The starting design is a 93-residue helical minibinder that lies with its first helix against the target, a putative addiction module antidote protein from Bdellovibrionales.

Starting design: SERERRLRRFEIRFVTVEQKLQRLEIRLERILARSRSPRAREVLRRVRKVQREVYRWKQEELPKATDEENEEFIRRINRAIEELKRMVEELEQ

Target: MKKQTSFELDLMTKLRDPEFASAYIMSAIVDNDLAFLPIALGDVAKAHGISKLADETGINRRTLYKVFDKDGNPSFELVTQIADSLGLELQVKQKKAKRKRAS

The two are predicted to dock like this:
């Protein structure tokens, strides 16, 4: 029996919010979990609409599904194209130094 | 407010943790649909225990915990997830 939980339905709803979606994708990068990055992109793409994304980027659906697999290794160009279509902007920022003091 | 932004950030990271755990659960259930594996059943039990720990923390501690306490909890859960991922990968070979 397939358990399609209320969690998955709630996730799709949250991911339609661009601010939530961007932070969701960024958590895969910030936590250094590269295997999760294609999964997170796929979740956001599903919430956006895979057919809509394919039309907007010019990337065929088969390529998009392959990229979103847990073993996917999307090129940086592909990630930027997908992010752009989703209304997301990639930024490079210098990390703040972590403070080790208790305050 | 800044506190609201920090809590929102933690909420999103908890959603990420929950998604990772759910995907491990699905992979284990797939294994158990095909075979009787006491090891897979044990790993599934561990995944579900971590899911309950995350749920309880979200309900009971998140709104009152310090940022450092929330960060430490997430680090601990992510380490558990990495261990569980390795166990699931071994079972899938």
């Amino acid at each position: 029996m397939k358990k399609q939980t209320s969690f998955e339905l709630d996730l799709m709803t949250k991911l339609r919010d661009p601010e939530f979606a961007s932070a969701y994708i960024m958590s895969a990068i910030v936590d250094n979990d590269l295997a999760f990055l294609p999964i997170a992109l796929g979740d956001v793409a599903k919430a956006h609409g895979i057919s809509k994304l394919a039309d907007e980027t010019g990337i065929n659906r088969r390529t998009l599904y392959k990229v979103f697999d847990k073993d996917g290794n999307p090129s940086f160009e592909l990630v930027t194209q997908i992010a752009d279509s989703l209304g997301l902007e990639l930024q490079v920022k210098q990390k703040k130094a972590k403070r080790k003091r208790a305050s | 407010s800044e506190r609201e932004r920090r809590l929102r950030r933690f909420e999103i990271r908890f959603v990420t943790v929950e998604q990772k755990l759910q995907r491990l659960e699905i992979r284990l259930e797939r294994i158990l649909a095909r075979s009787r594996s006491p090891r897979a059943r044990e790993v599934l039990r561990r995944v579900r225990k971590v899911q309950r720990e995350v749920y309880r923390w979200k309900q009971e501690e998140l709104p009152k915990a310090t940022d450092e306490e929330n960060e430490e909890f997430i680090r601990r859960i992510n380490r558990a997830i990495e261990e569980l991922k390795r166990m699931v990968e071994e079972l899938e070979q």

Nothing here is measured in a lab: every structure and outcome is a computed prediction.

Along helix 1, binder I12 and V15 cover target F20 and Y24, with I12 also reaching target A23. Binder T16 hydrogen-bonds to target S27, while binder Q19 lies against target F7 and F36 and hydrogen-bonds to D43. Further along, binder E18 and Q22 also meet target F7, and binder R23 rests on target I39. Salt bridges link binder R13 to target D31, and binder K20 and K85 to target D33.

Trial 1 swaps I to F at position 12 and T to I at position 16. Grafting these onto the starting design is predicted to loosen its grip greatly. The original residues cover target F20, A23, Y24, S27 and F36, but the variant cannot be placed reliably. Both new side chains are larger, so crowding is plausible, though neither can be singled out. The start remains the working design.

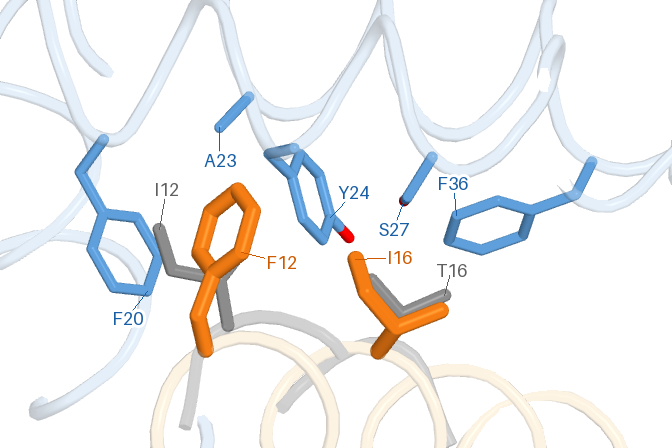
I to F at position 12 and T to I at position 16, with old side chains gray, new ones orange and target F20, A23, Y24, S27 and F36 blue. In every panel, a dashed line is a polar contact in that particular model; the discussion ignores those that don't recur across predictions.

Trial 2 swaps T to V at position 16 and Q to L at position 22. The model suggests that affinity stays about where it was. Binder V16 gives up the hydrogen bond to target S27, keeps F36 and gains Y24, which binder I12 stops touching. Binder L22 extends from target F7 to Q4 and E8. Gains and losses may cancel, and neither swap is kept.

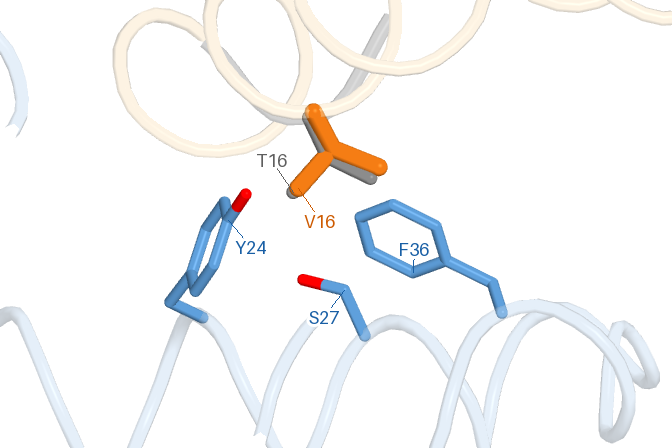
T to V at position 16, beside target Y24, S27 and F36.

Trial 3 swaps I to L at position 12 and N to R at position 78. Once these are introduced, the design is expected to become a weaker binder. Binder I12 had sat on target F20, A23 and Y24, while N78, on binder helix 3, only grazed target D31. Leucine's different branching may fit less well, but there is no dependable pose to check this against. Both swaps are dropped.

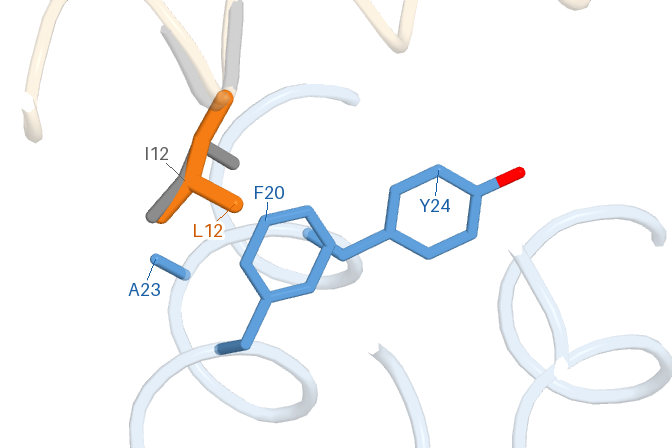
I to L at position 12, overlaid on the earlier design's pose beside target F20, A23 and Y24.

Trial 4 swaps E to Q at position 18 and Q to N at position 19. Binding is expected to decrease relative to the working design. Both original residues touch target F7, and binder Q19 also reaches target F36 and D43. Asparagine is a carbon shorter and may fall short of that D43 hydrogen bond, although the variant's placement is too uncertain to say. Neither is carried forward.

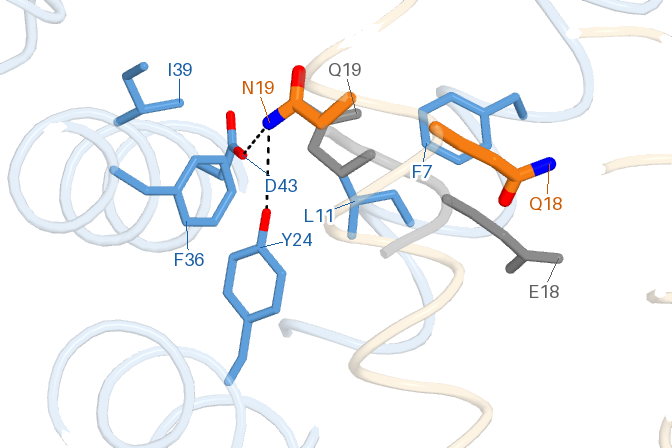
E to Q at position 18 and Q to N at position 19, near target F7, F36 and D43.

Trial 5 swaps I to V at position 12 and T to V at position 16. From what the model says, the pair likely enhances binding. Binder V12 keeps target F20, A23 and Y24 with a smaller side chain, and binder V16 trades target S27 for Y24 while holding F36. Replacing threonine's hydroxyl with a methyl plausibly suits these aromatic neighbours. The same V16 brought no net gain in trial 2, so the two valines may work together. This becomes the working design.

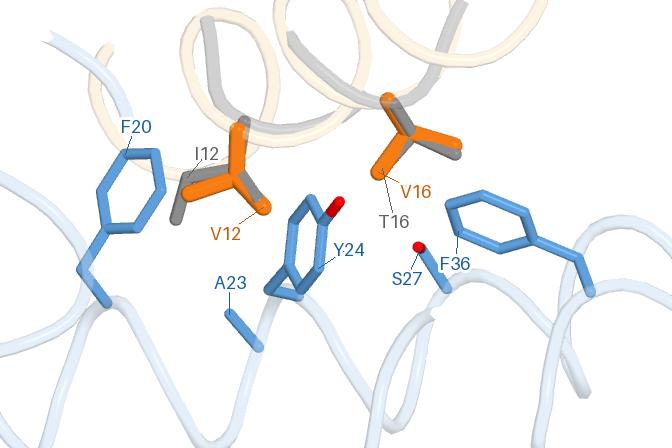
I to V at position 12 and T to V at position 16, with target F20, A23, Y24, S27 and F36.

Trial 6 swaps R to Q at position 6 and V to A at position 12. Grafting them onto the working design leaves its predicted grip essentially unchanged. Binder position 6 has no lasting contact either way. Binder A12 holds target F20 and A23 but loses Y24, while binder R13 picks up target V30. Position 12 seems to tolerate a small side chain, but the swaps are not adopted.

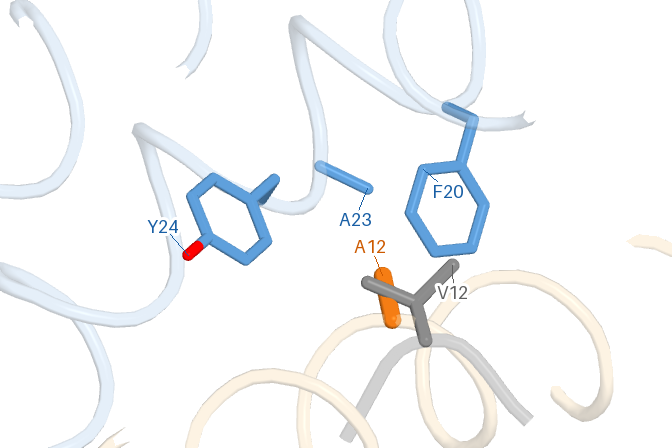
V to A at position 12, facing target F20, A23 and Y24.

Trial 7 swaps R to A at position 13 and N to D at position 78. The model suggests that affinity ends up lower than before. Alanine removes the salt bridge to target D31. Binder D78 makes no stable contact, though it adds negative charge toward an acidic part of the target. Elsewhere, binder V12 loses target Y24 and binder V15 gains target K14. Poorer charge matching from either swap could explain the result, and both are set aside.

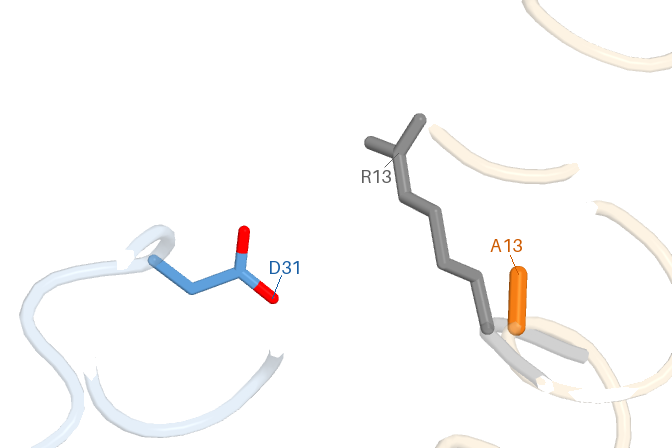
R to A at position 13, with target D31.

Trial 8 swaps V to I at position 16 and E to P at position 18. With these introduced, the design is predicted to be a far weaker binder. Binder V16 had rested on target Y24 and F36, and binder E18 on target F7; the variant has no trustworthy placement. Proline lacks the backbone hydrogen-bond donor a helix needs and probably distorts helix 1. Isoleucine may contribute too, since it was also part of trial 1. Neither is kept.

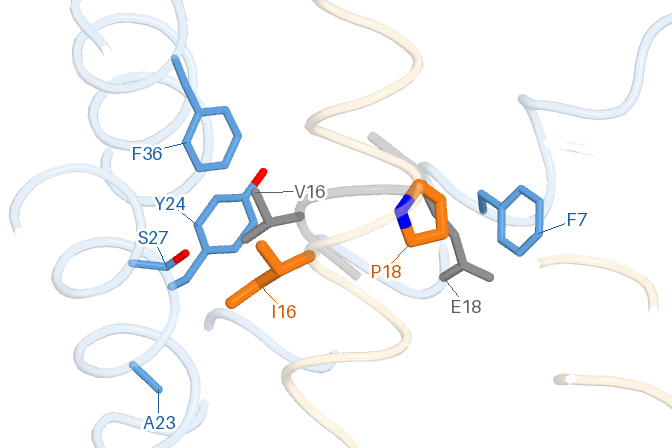
V to I at position 16 and E to P at position 18, near target F7, Y24 and F36.

Trial 9 swaps R to F at position 8 and Q to R at position 19. For this variant, binding is expected to increase over the working design. Binder R8 had no settled partner, whereas F8 lies against target E19 and F20, extending the covered surface. Binder R19 keeps target F7 and F36, adds I39 and turns the hydrogen bond with D43 into a salt bridge. Arginine seems suited here, with a long stem for the nonpolar residues and a charged tip for the acid. Binder V15 also gains target K14, while binder R13 loses its bridge to target D31. Both swaps enter the working design, their separate shares unknown.

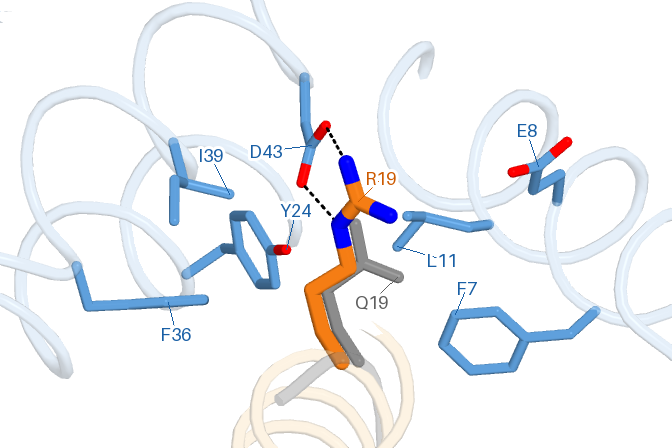
Q to R at position 19, among target F7, F36, I39 and D43.

Trial 10 swaps I to Y at position 26. By the model's account, this likely has little effect on binding. The isoleucine only brushes target Q4, and the tyrosine reaches target K70 instead. Contact with a flexible lysine in a loop may be worth little, and the binder retains I26.

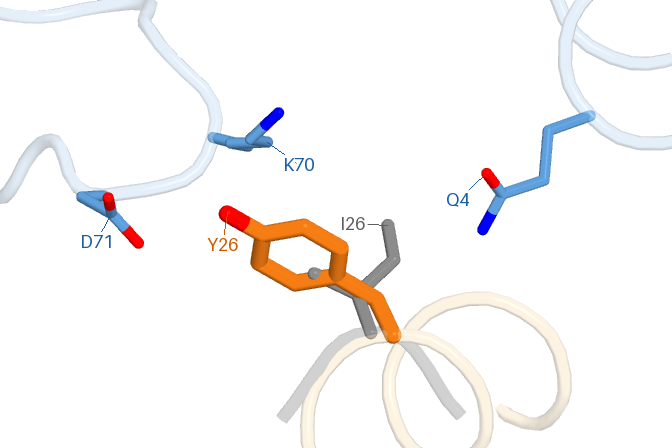
I to Y at position 26, near target Q4, K70 and D71.

Trial 11 swaps R to Y at position 19 and Q to N at position 22. Grafting them onto the working design loosens its modelled grip. Binder Y19 keeps target F7, F36 and I39 and adds L11, but forfeits the D43 salt bridge. Binder Q22 had leaned on target F7 and hydrogen-bonded to E8; the shorter asparagine hardly reaches target Q4 and F7. Binder V15 and R23 lose target Y24 and I39 respectively, although binder R13 gains target V30 and D31. The lost polar links may outweigh the new packing, and both swaps are dropped.

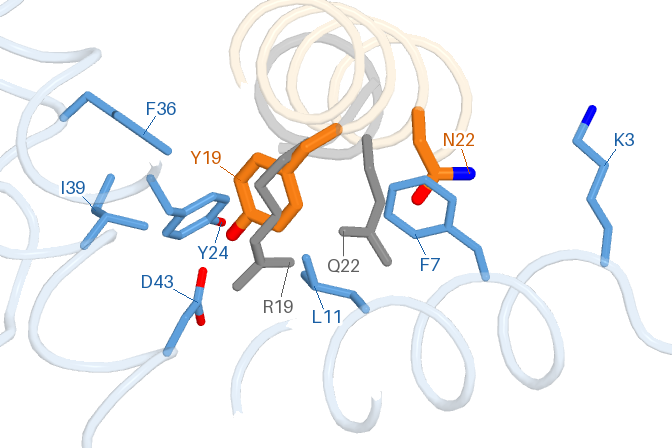
R to Y at position 19 and Q to N at position 22, with target F7, L11, F36, I39 and D43.

Trial 12 swaps E to F at position 53. The model suggests that affinity remains much as it was. Neither side chain at this site on binder helix 2 engages the target steadily, so the ring presumably has nothing to cover. The working design keeps E53.

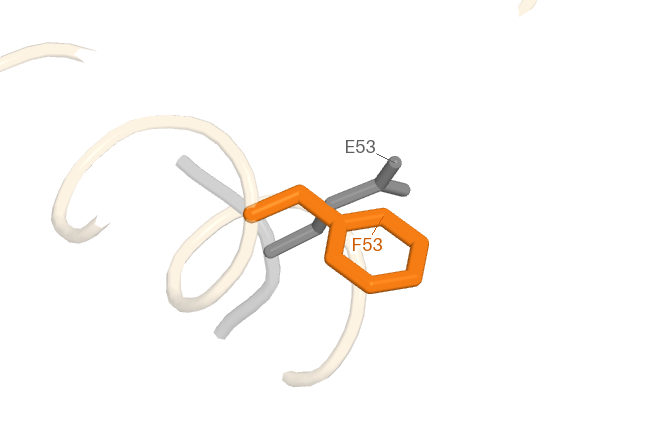
E to F at position 53, with no target residue close enough to show.

Trial 13 swaps F to P at position 8 and R to Y at position 19. Once both are in place, the design is predicted to bind far more weakly. The pose shifts, and binder P8 meets target A23 instead of E19 and F20. Binder Y19 touches target F7, L11 and F36 but loses I39 and D43. Binder V15 leaves target Y24, while binder R13 regains its bridge to target D31. The drop exceeds that of trial 11, which shares the tyrosine, suggesting an added cost from losing the ring or straining the helix at position 8. Neither swap is retained.

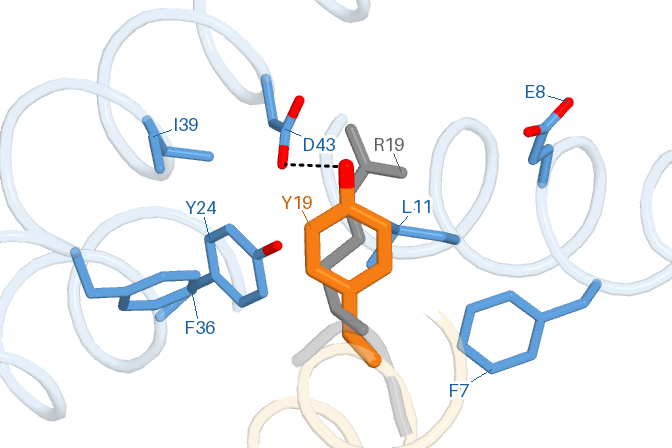
R to Y at position 19, among target F7, L11, F36, I39 and D43.

Trial 14 swaps E to Q at position 18. Binding is expected to stay about level with the working design. Either side chain rests on target F7, so the charge appears dispensable, even though binder K58 now sits near the similarly charged target K14. This points toward N19 as the binder's liability in trial 4, albeit on a different background. The swap is not adopted.

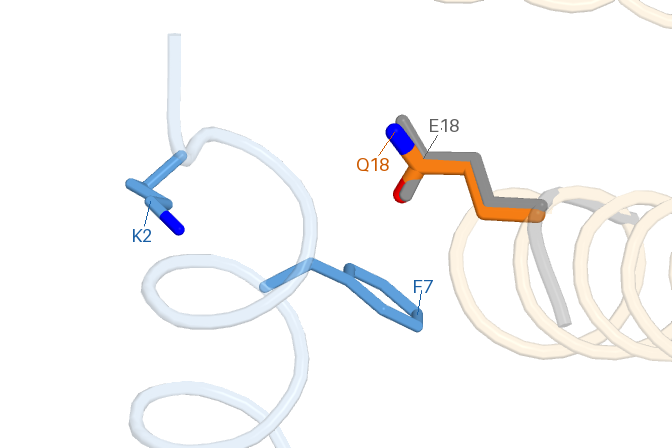
E to Q at position 18, beside target K2 and F7.

Trial 15 swaps N to R at position 78. From what the model says, this likely makes little difference to binding. The asparagine has no consistent contact, while the arginine forms a salt bridge with target D31, perhaps too exposed to water to add much. In hindsight, binder L12 looks the likelier cause of the loss in trial 3. The working design keeps N78.

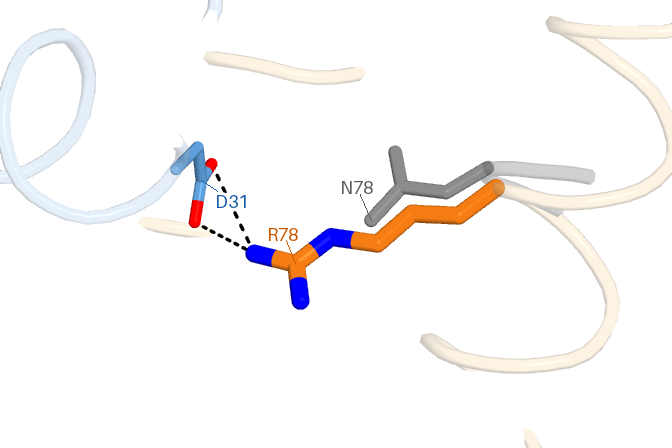
N to R at position 78, with target D31.

Trial 16 swaps R to V at position 23. Grafting it onto the working design improves its predicted grip. Both side chains lie against target I39, but valine offers a compact, uncharged surface that plausibly matches isoleucine better. Binder R27 now touches target K70, which adds packing but also brings like charges together. The gain belongs to this single swap, and it joins the working design.

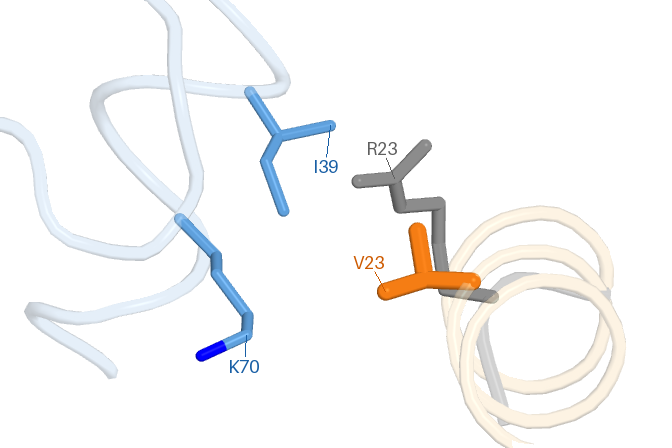
R to V at position 23, near target I39 and K70.

Trial 17 swaps R to K at position 13 and R to L at position 19. The model suggests that affinity is left far lower than before. Binder R13 was only skimming target S27, whereas binder R19 lay against target F7 and F36 and formed the D43 salt bridge. Leucine cannot pair with that acid, making it the stronger suspect, but the swaps are not separated and no reliable pose emerges. Both are discarded.

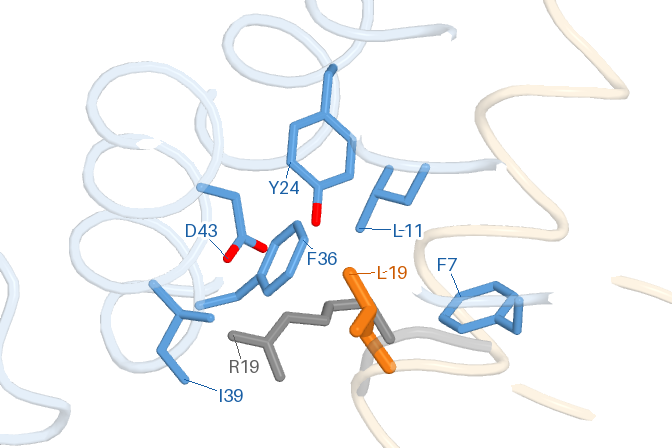
R to L at position 19, among target F7, F36, I39 and D43.

Trial 18 swaps E to Q at position 18 and Q to L at position 22. With these introduced, the design is predicted to be neither appreciably tighter nor weaker. Binder Q18 keeps target F7, binder L22 adds target Q4 and E8 to its F7 contact, and binder V15 also reaches that ring. As in trial 2, leucine's broader contact comes with no net gain, for reasons the contacts do not reveal. Neither swap is kept.

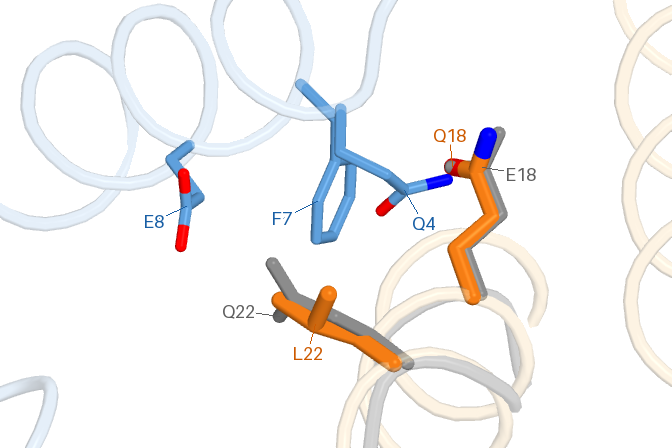
E to Q at position 18 and Q to L at position 22, beside target Q4, F7 and E8.

The best design overall is the one from trial 16, with a confidently modelled interface and far better predicted binding than the start. It carries R to F at position 8, I to V at position 12, T to V at position 16, Q to R at position 19 and R to V at position 23.

Final design: SERERRLFRFEVRFVVVERKLQVLEIRLERILARSRSPRAREVLRRVRKVQREVYRWKQEELPKATDEENEEFIRRINRAIEELKRMVEELEQ

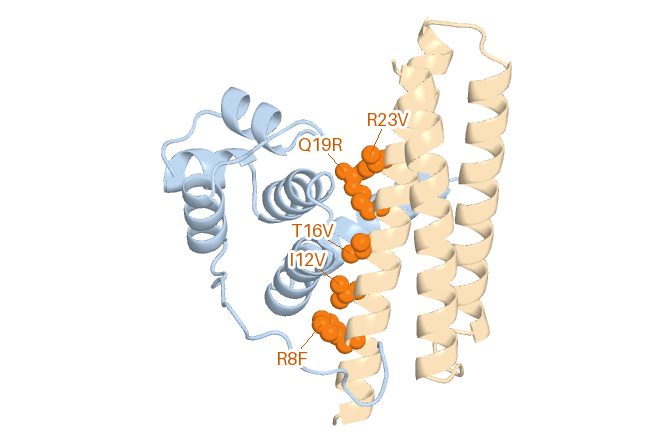
The whole final complex, with the target pale blue, the binder pale orange and side chains that differ from the start as orange spheres.

For this target, the predictions favor an unbroken binder helix 1 that presents compact nonpolar side chains. Valines at binder positions 12, 15 and 16 cover the surface formed by target F20, A23, Y24 and F36, and valine at position 23 suits target I39. Binder position 19 appears to want a long side chain that can lie along target F7 and F36 and still make a polar link to D43, as arginine does. Phenylalanine at binder position 8, which arrives together with that arginine, extends the interface over target E19 and F20. Binder K20 and K85 supply salt bridges to the acidic patch around target D33, though they, like binder V15, are never varied.

The predictions disfavor variants with proline in helix 1, phenylalanine or leucine at position 12, isoleucine at position 16, or asparagine, tyrosine or leucine at position 19. They also disfavor making the binder more negative near target D31. Each of these cautions rests on paired swaps. Extra contacts from binder positions 22, 26 and 78 bring no predicted benefit, so the fit of side chains along the central face of helix 1 seems to matter more than added contact at the rim.